Mutating a nanobody against a Synergistota endonuclease

The nanobody covered a patch of a Synergistota endonuclease where helices, a short strand and several loops met, mixing nonpolar side chains with charged ones and exposed backbone.

Target sequence: MLIAMDPGTEKFGWAVSGDAGDLILSGVSPIGDIDEWTKAVLRGDTGFLEERAVERSAVPYSFSFPGFVIAGSGTGSSECIGRLVSSGLRVEKVPESFSTLRGRDLYWRIHPPRGFRRLVPKGLLIPPRDVDDLAAWSLILDYICSKKEVSCNKVRGGIGGIQDA

Starting nanobody: QVQLQESGGGLVQAGGSLRLSCAASGRTGGTNTMGWFRQAPGKEREFVAAIFLILGTTNYADSVKGRFTISRDNAKNTVYLQMNSLKPEDTAVYYCAAWTLSSRPSGYAYWGQGTQVTVSS

Computed backbone of the complex, before any changes:
Amino acid sequence: MLIAMDPGTEKFGWAVSGDAGDLILSGVSPIGDIDEWTKAVLRGDTGFLEERAVERSAVPYSFSFPGFVIAGSGTGSSECIGRLVSSGLRVEKVPESFSTLRGRDLYWRIHPPRGFRRLVPKGLLIPPRDVDDLAAWSLILDYICSKKEVSCNKVRGGIGGIQDA
Amino acid sequence: QVQLQESGGGLVQAGGSLRLSCAASGRTGGTNTMGWFRQAPGKEREFVAAIFLILGTTNYADSVKGRFTISRDNAKNTVYLQMNSLKPEDTAVYYCAAWTLSSRPSGYAYWGQGTQVTVSS
């Protein structure tokens, strides 16, 4: 499994995927929950994570901590990363030289627009919720492209996905 | 809202090959993952292979690694399972599946009707 965190000042996004990068669950949590979230990840407490998820796959899974968390390097990340390391998590930062999926683009990929919104370019659509969790998912995707040397350009539609087929 | 239609099953001798196809129709745009499960008589349905549709990355059950290959044709909304070096233990009904994500409620799994694969010794 792969786990990522997108740190912020008031909240953080988090995502859990399979080894292929397929999203299993993701959420947006207040920054004050970071210690409890870290404990849940270390213990494999799927109940804690599932209760706080805002995106869930129906795919069956068994939680297996990969020994590290993928983290974003945005504004305020040093303090959040320090908290993770102090709590016993090893952190892997995503190199910025790889393509990054935007959380908004991912939202519309997994929740395609309906009605008249199908005529609006996706860059102009605003999701009905915060997408910090999907930003965390994009870090997993960038990590896979970096570490496995998988060309994201080899995937038809790239980030645009299967809708174009 | 996703309909899945499998094809390509049949009878084959051990050591032979088959290619299964799964055509997806309906509201396919939100599909995150597609894959294959199988169920032999009297056994639980077991995972075979899956493909993550954003990256095209794949996962396989250990029992089929090196023998089976999952692939996709995005233009046709179709996923394939190339099954080589077939064994009698591969005899099962093969089901195509598709998984979506949901903000509210949880995501859904969609299943095909299944296609029989029989491997004779």

Residues are numbered sequentially along each chain, not by an antibody scheme. The binder's CDR1 loop lay by the target's Leu23, Arg109 and Arg114, CDR2 by Ala20 to Asp22, Trp137 and Leu141, and CDR3 along Arg56 to Val59. All structures and binding effects here were computed, not measured. Each trial mutated the parent, the best binder up to that point, and was compared with it.

Trial 1. Phenylalanine in place of Leu101, in CDR3, was predicted to destabilize binding. The ring kept leucine's contacts with the target's Leu23, Ser57 and Ile110 but lost Arg56. A flat, bulky side chain may have fitted this spot less well than a branched one.

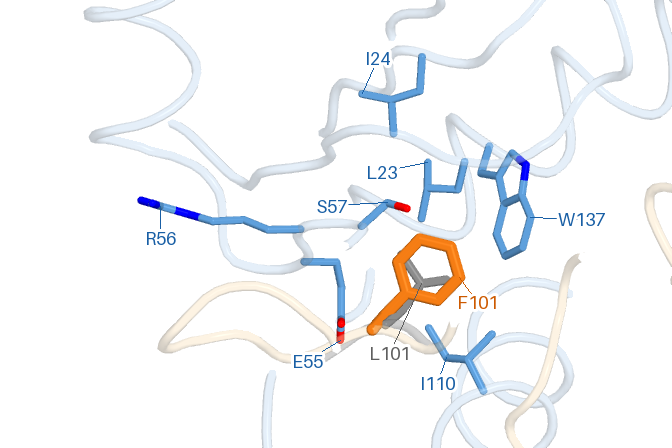
Phenylalanine (orange) in place of Leu101 (gray), with target residues including Leu23, Ser57 and Ile110 in blue. These views use one predicted model apiece and draw its polar contacts as dashes; a bond that most other predictions lack is treated as absent in the text.

Trial 2. With arginine in place of Asn32, in CDR1, predicted affinity fell sharply. Asparagine had hydrogen-bonded to the backbone of the target's Leu23, whereas arginine reached to the Arg109 backbone and Ile110. The binder's Thr31 and Ile54 both lost hold of Arg109, suggesting that the long side chain disturbed its neighbors.

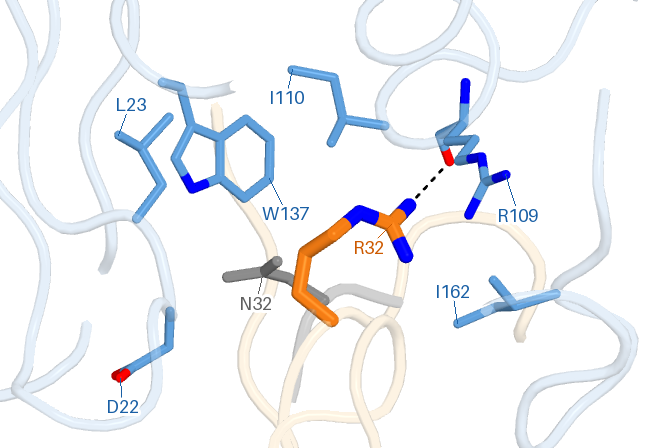
Arginine in place of Asn32, near the target's Leu23, Arg109 and Ile110.

Trial 3. When phenylalanine was put in place of Gly29, also in CDR1, modelled binding weakened. The ring met the target's Pro112, but backbone hydrogen bonds from binder positions 29 and 31 to Arg109 disappeared. The loop may have needed glycine's flexibility to make them.

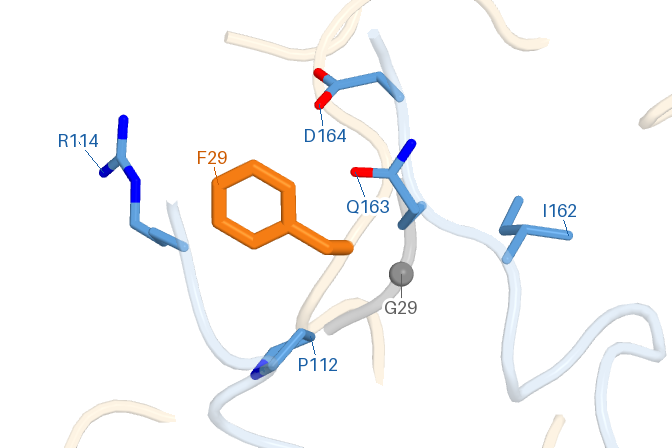
Phenylalanine in place of Gly29, near the target's Pro112 and Arg114.

Trial 4. The change was phenylalanine in place of Trp99, in CDR3, and the computed verdict was stabilizing. The smaller ring still lay against the target's Ala58 and Val59 and added Pro60, perhaps settling more closely onto this nonpolar stretch. The binder's Ser103 also gained a backbone hydrogen bond to Arg56. This variant became the parent.

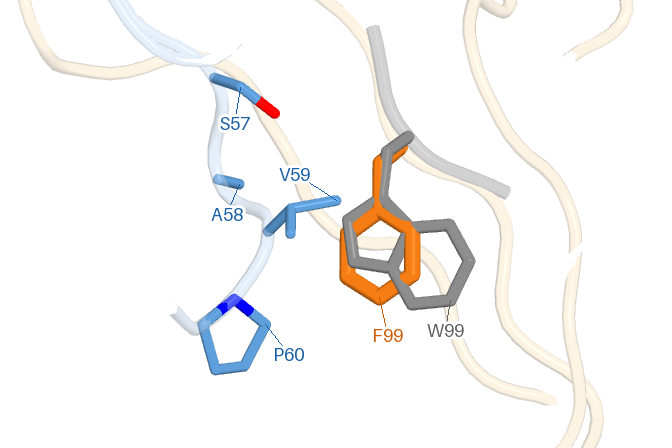
Phenylalanine in place of Trp99, beside the target's Ala58, Val59 and Pro60.

Trial 5. Predicted affinity dropped steeply with tyrosine in place of Phe52, in CDR2. Phenylalanine had nestled among the target's Ala20, Gly21, Asp22, Trp137 and Leu141, but tyrosine kept only Ala20 and Asp22. The added hydroxyl probably found neither room nor a partner in this largely nonpolar pocket.

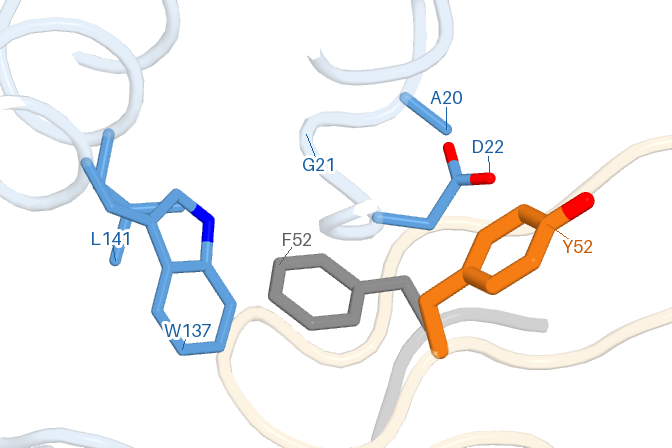
Tyrosine in place of Phe52, among the target's Ala20, Asp22, Trp137 and Leu141.

Trial 6. Introducing tyrosine in place of Gly107, in CDR3, weakened predicted binding. Glycine had shared a backbone-to-backbone hydrogen bond with the target's Arg56. Tyrosine gave that up to rest against Arg56, Ser57 and Ala58, and new contacts elsewhere apparently did not make up the loss.

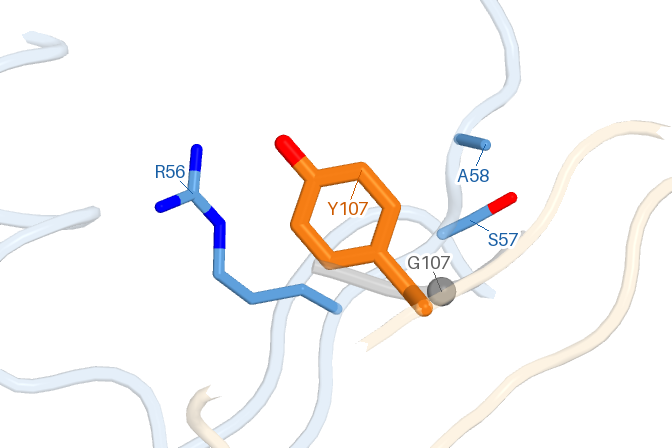
Tyrosine in place of Gly107, beside the target's Arg56, Ser57 and Ala58.

Trial 7. Lysine in place of Gly56, in the binder's CDR2, was computed to be neutral. Glycine had made no lasting contact, and lysine came near the target's Lys154. Like charges repel, but these flexible side chains may have been able to avoid each other. The parent was retained.

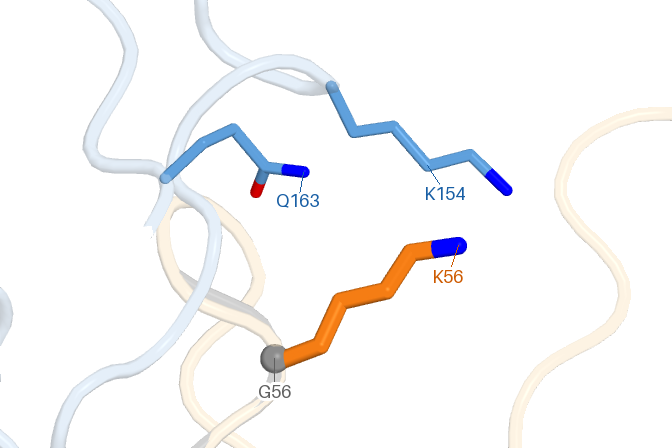
Lysine in place of Gly56, near the target's Lys154 and Gln163.

Trial 8. With leucine in place of Arg27, glutamate in place of Thr33 and leucine in place of Phe52, predicted affinity plunged. In the parent, these residues had respectively leaned on the target's Arg114, grazed Asp22 and filled the Trp137 pocket. The variant could not be placed reliably on the target, so its contacts were unknown and no single mutation could be blamed.

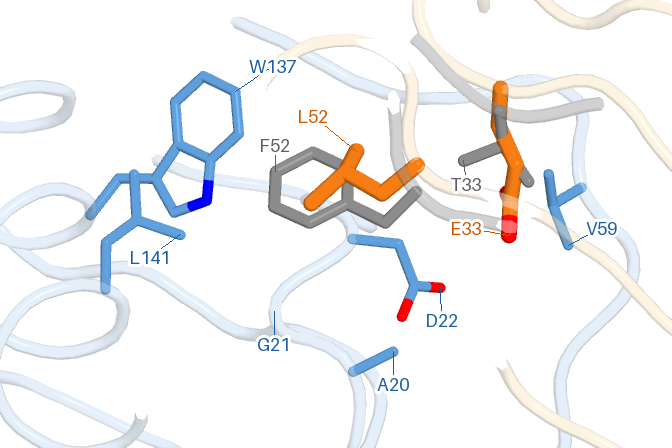
Leucine in place of Phe52 and glutamate in place of Thr33, near the target's Asp22 and Trp137.

Trial 9. When threonine was put in place of Ser106, in CDR3, modelled binding stayed about the same. Serine's hydrogen bond to the backbone of the target's Ser57 gave way to glancing contact, suggesting that the bond contributed little. The mutation was not kept.

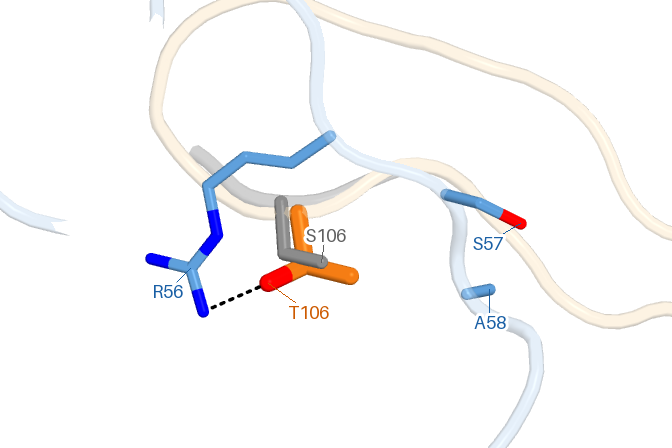
Threonine in place of Ser106, beside the target's Arg56, Ser57 and Ala58.

Trial 10. Lysine in place of Phe52, histidine in place of Ile54 and tryptophan in place of Thr57 were together predicted to be strongly destabilizing. Besides Phe52 in its pocket, the parent had Ile54 against the target's Arg109 and Trp137, and Thr57 hydrogen-bonded to the Ala20 backbone. No dependable bound arrangement emerged. Charge and bulk may have spoiled the fit of CDR2, though the effects could not be separated.

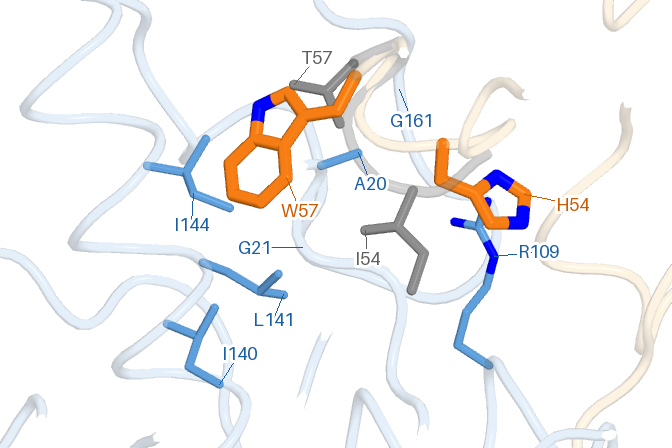
Histidine in place of Ile54 and tryptophan in place of Thr57, laid onto the parent's pose near the target's Ala20, Arg109 and Leu141.

Trial 11. Predicted affinity rose with glycine in place of Ser103, in CDR3. Contact with the target's Val54 vanished, but the backbone hydrogen bond to Arg56 survived, and the binder's Thr100 paired its backbone with that of Ala58. Glycine perhaps let the loop lie more comfortably along the strand. This variant became the parent.

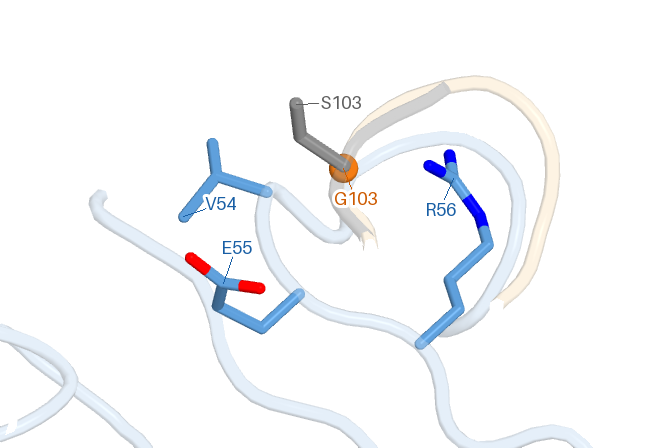
Glycine in place of Ser103, beside the target's Val54, Glu55 and Arg56.

Trial 12. Introducing threonine in place of Phe52 greatly weakened modelled binding, and the variant's position on the target was uncertain. A short, polar side chain presumably could not span the pocket from the target's Ala20 to Trp137 and Leu141 as the ring had.

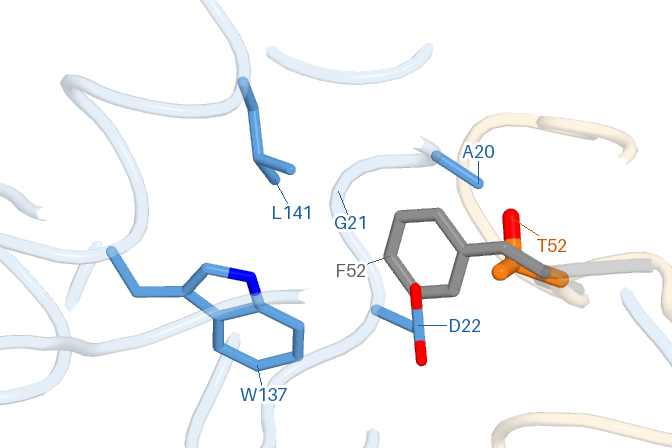
Threonine in place of Phe52, laid onto the parent's pose near the target's Ala20, Trp137 and Leu141.

Trial 13. The change was leucine in place of Phe52, this time alone, and the computed verdict was destabilizing. Leucine touched the target's Gly21 and Asp22 but missed Ala20, Trp137 and Leu141. It cost less than tyrosine or threonine had, suggesting that nonpolar character helped but the pocket also needed phenylalanine's shape.

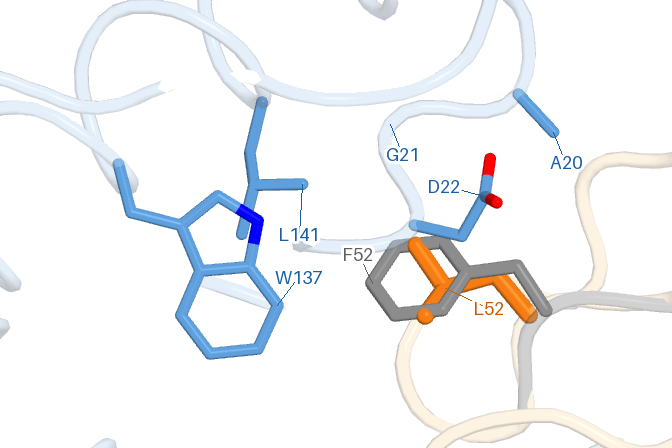
Leucine in place of Phe52, among the target's Gly21, Asp22, Trp137 and Leu141.

Trial 14. With leucine in place of Asn32, threonine in place of Phe52 and threonine in place of Gly107, predicted affinity fell heavily. The original residues had engaged the target's Leu23 backbone, Trp137 pocket and Arg56 backbone, respectively. The variant yielded no trustworthy complex. Thr52 alone had done similar damage, so little could be learned about the other mutations.

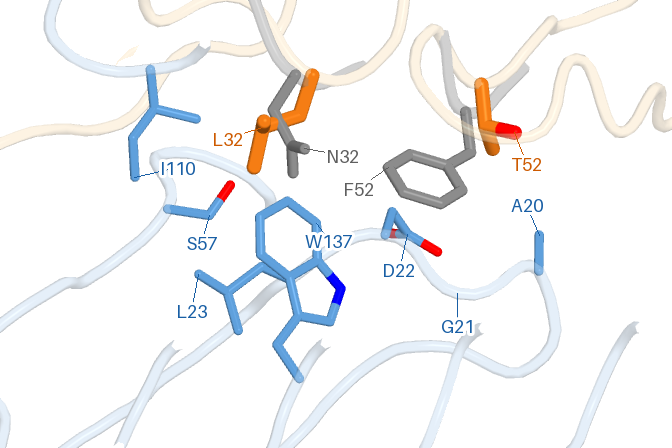
Threonine in place of Phe52 and leucine in place of Asn32, near the target's Asp22, Leu23 and Trp137.

Trial 15. When CDR3 received isoleucine in place of Leu101, arginine in place of Ser106 and aspartate in place of Tyr108, modelled binding improved. Ile101 kept the target's Leu23, Ser57 and Ile110 and added Glu55. Arg106 held onto the Ser57 backbone and formed a salt bridge with Glu50, although it also lay against the like-charged Arg56. Asp108, like tyrosine before it, only brushed Ala58. This trial could not apportion the credit, and all three mutations passed into the new parent.

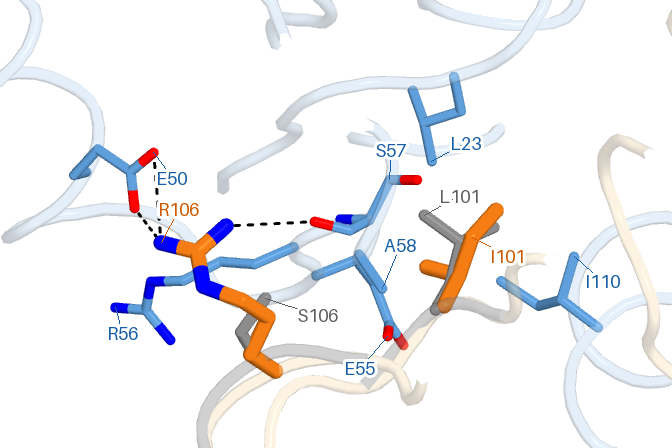
Isoleucine in place of Leu101 and arginine in place of Ser106, near the target's Leu23, Glu50, Arg56 and Ile110.

Trial 16. Serine in place of Arg106, a reversion, was predicted to be neutral. The salt bridge to the target's Glu50 disappeared, but so did the repulsion from Arg56, and the two may have cancelled. The preceding gain therefore probably came from Ile101, Asp108 or both. The parent kept its arginine.

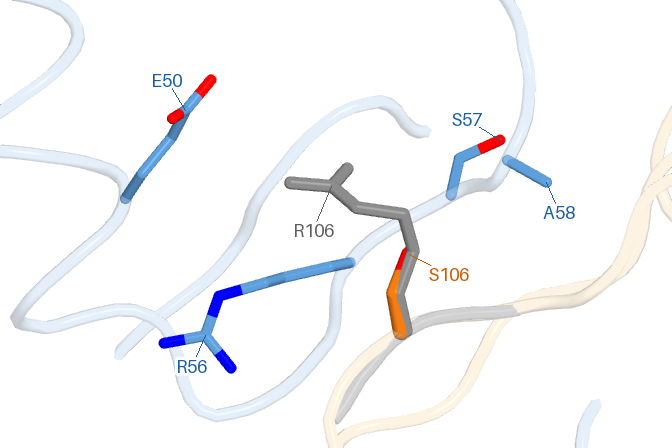
Serine in place of Arg106, near the target's Glu50, Arg56 and Ser57.

Trial 17. Predicted affinity went down with phenylalanine in place of Gly103. The ring touched the target's Val54, but the backbone hydrogen bond that glycine had been making to Glu55 was lost. As with serine earlier, a side chain here seemed to cost more than touching Val54 repaid.

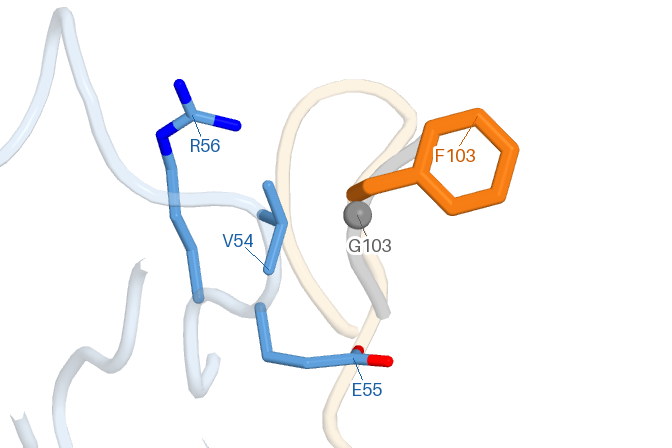
Phenylalanine in place of Gly103, beside the target's Val54, Glu55 and Arg56.

Trial 18. Introducing serine in place of Ala109, in the binder's CDR3, left modelled binding essentially unchanged. Both residues merely skimmed the target's Ala58, so the hydroxyl probably had little to act on. The parent stood.

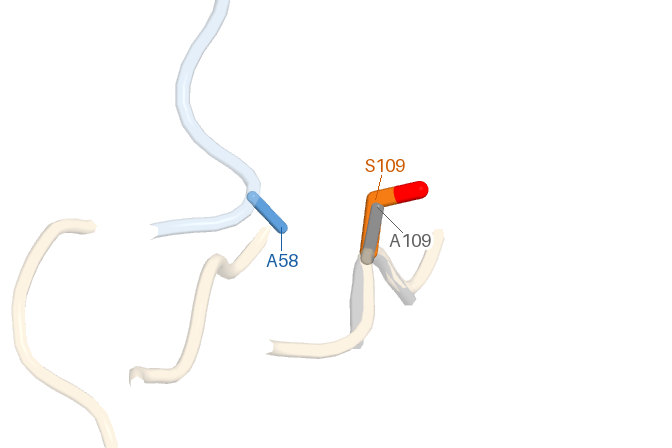
Serine in place of Ala109, near the target's Ala58.

The best design was the variant from trial 15, carrying Phe99, Ile101, Gly103, Arg106 and Asp108, all in CDR3. It was predicted to bind far better than the starting nanobody, and its interface was modelled with confidence.

Final nanobody: QVQLQESGGGLVQAGGSLRLSCAASGRTGGTNTMGWFRQAPGKEREFVAAIFLILGTTNYADSVKGRFTISRDNAKNTVYLQMNSLKPEDTAVYYCAAFTISGRPRGDAYWGQGTQVTVSS

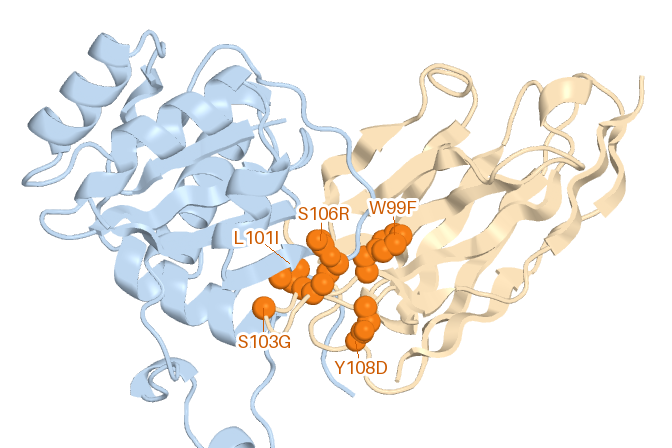
The final complex, with the target pale blue, the binder pale orange and the side chains that differ from the start as orange spheres.

Above all, the predictions favored phenylalanine at binder position 52, in the pocket by the target's Trp137 and Leu141, where smaller or hydroxyl-bearing replacements fared worse. Nonpolar Ile54 and Leu55 flanked it, though neither was tested alone. In CDR3, they favored phenylalanine over tryptophan at 99, against the target's Ala58 to Pro60, and a branched aliphatic side chain at 101, between Leu23 and Ile110.

Much of the remaining interface rested on backbone hydrogen bonds. The predictions favored glycine at binder positions 103 and 107, along the target's Glu55 and Arg56, glycine at 29, by Arg109, and asparagine at 32, by Leu23. Bulky side chains at these positions were best avoided, even when they added contacts. Binder positions 56, 106 and 109 tolerated the changes tried, and even a salt bridge from 106 brought no clear predicted gain.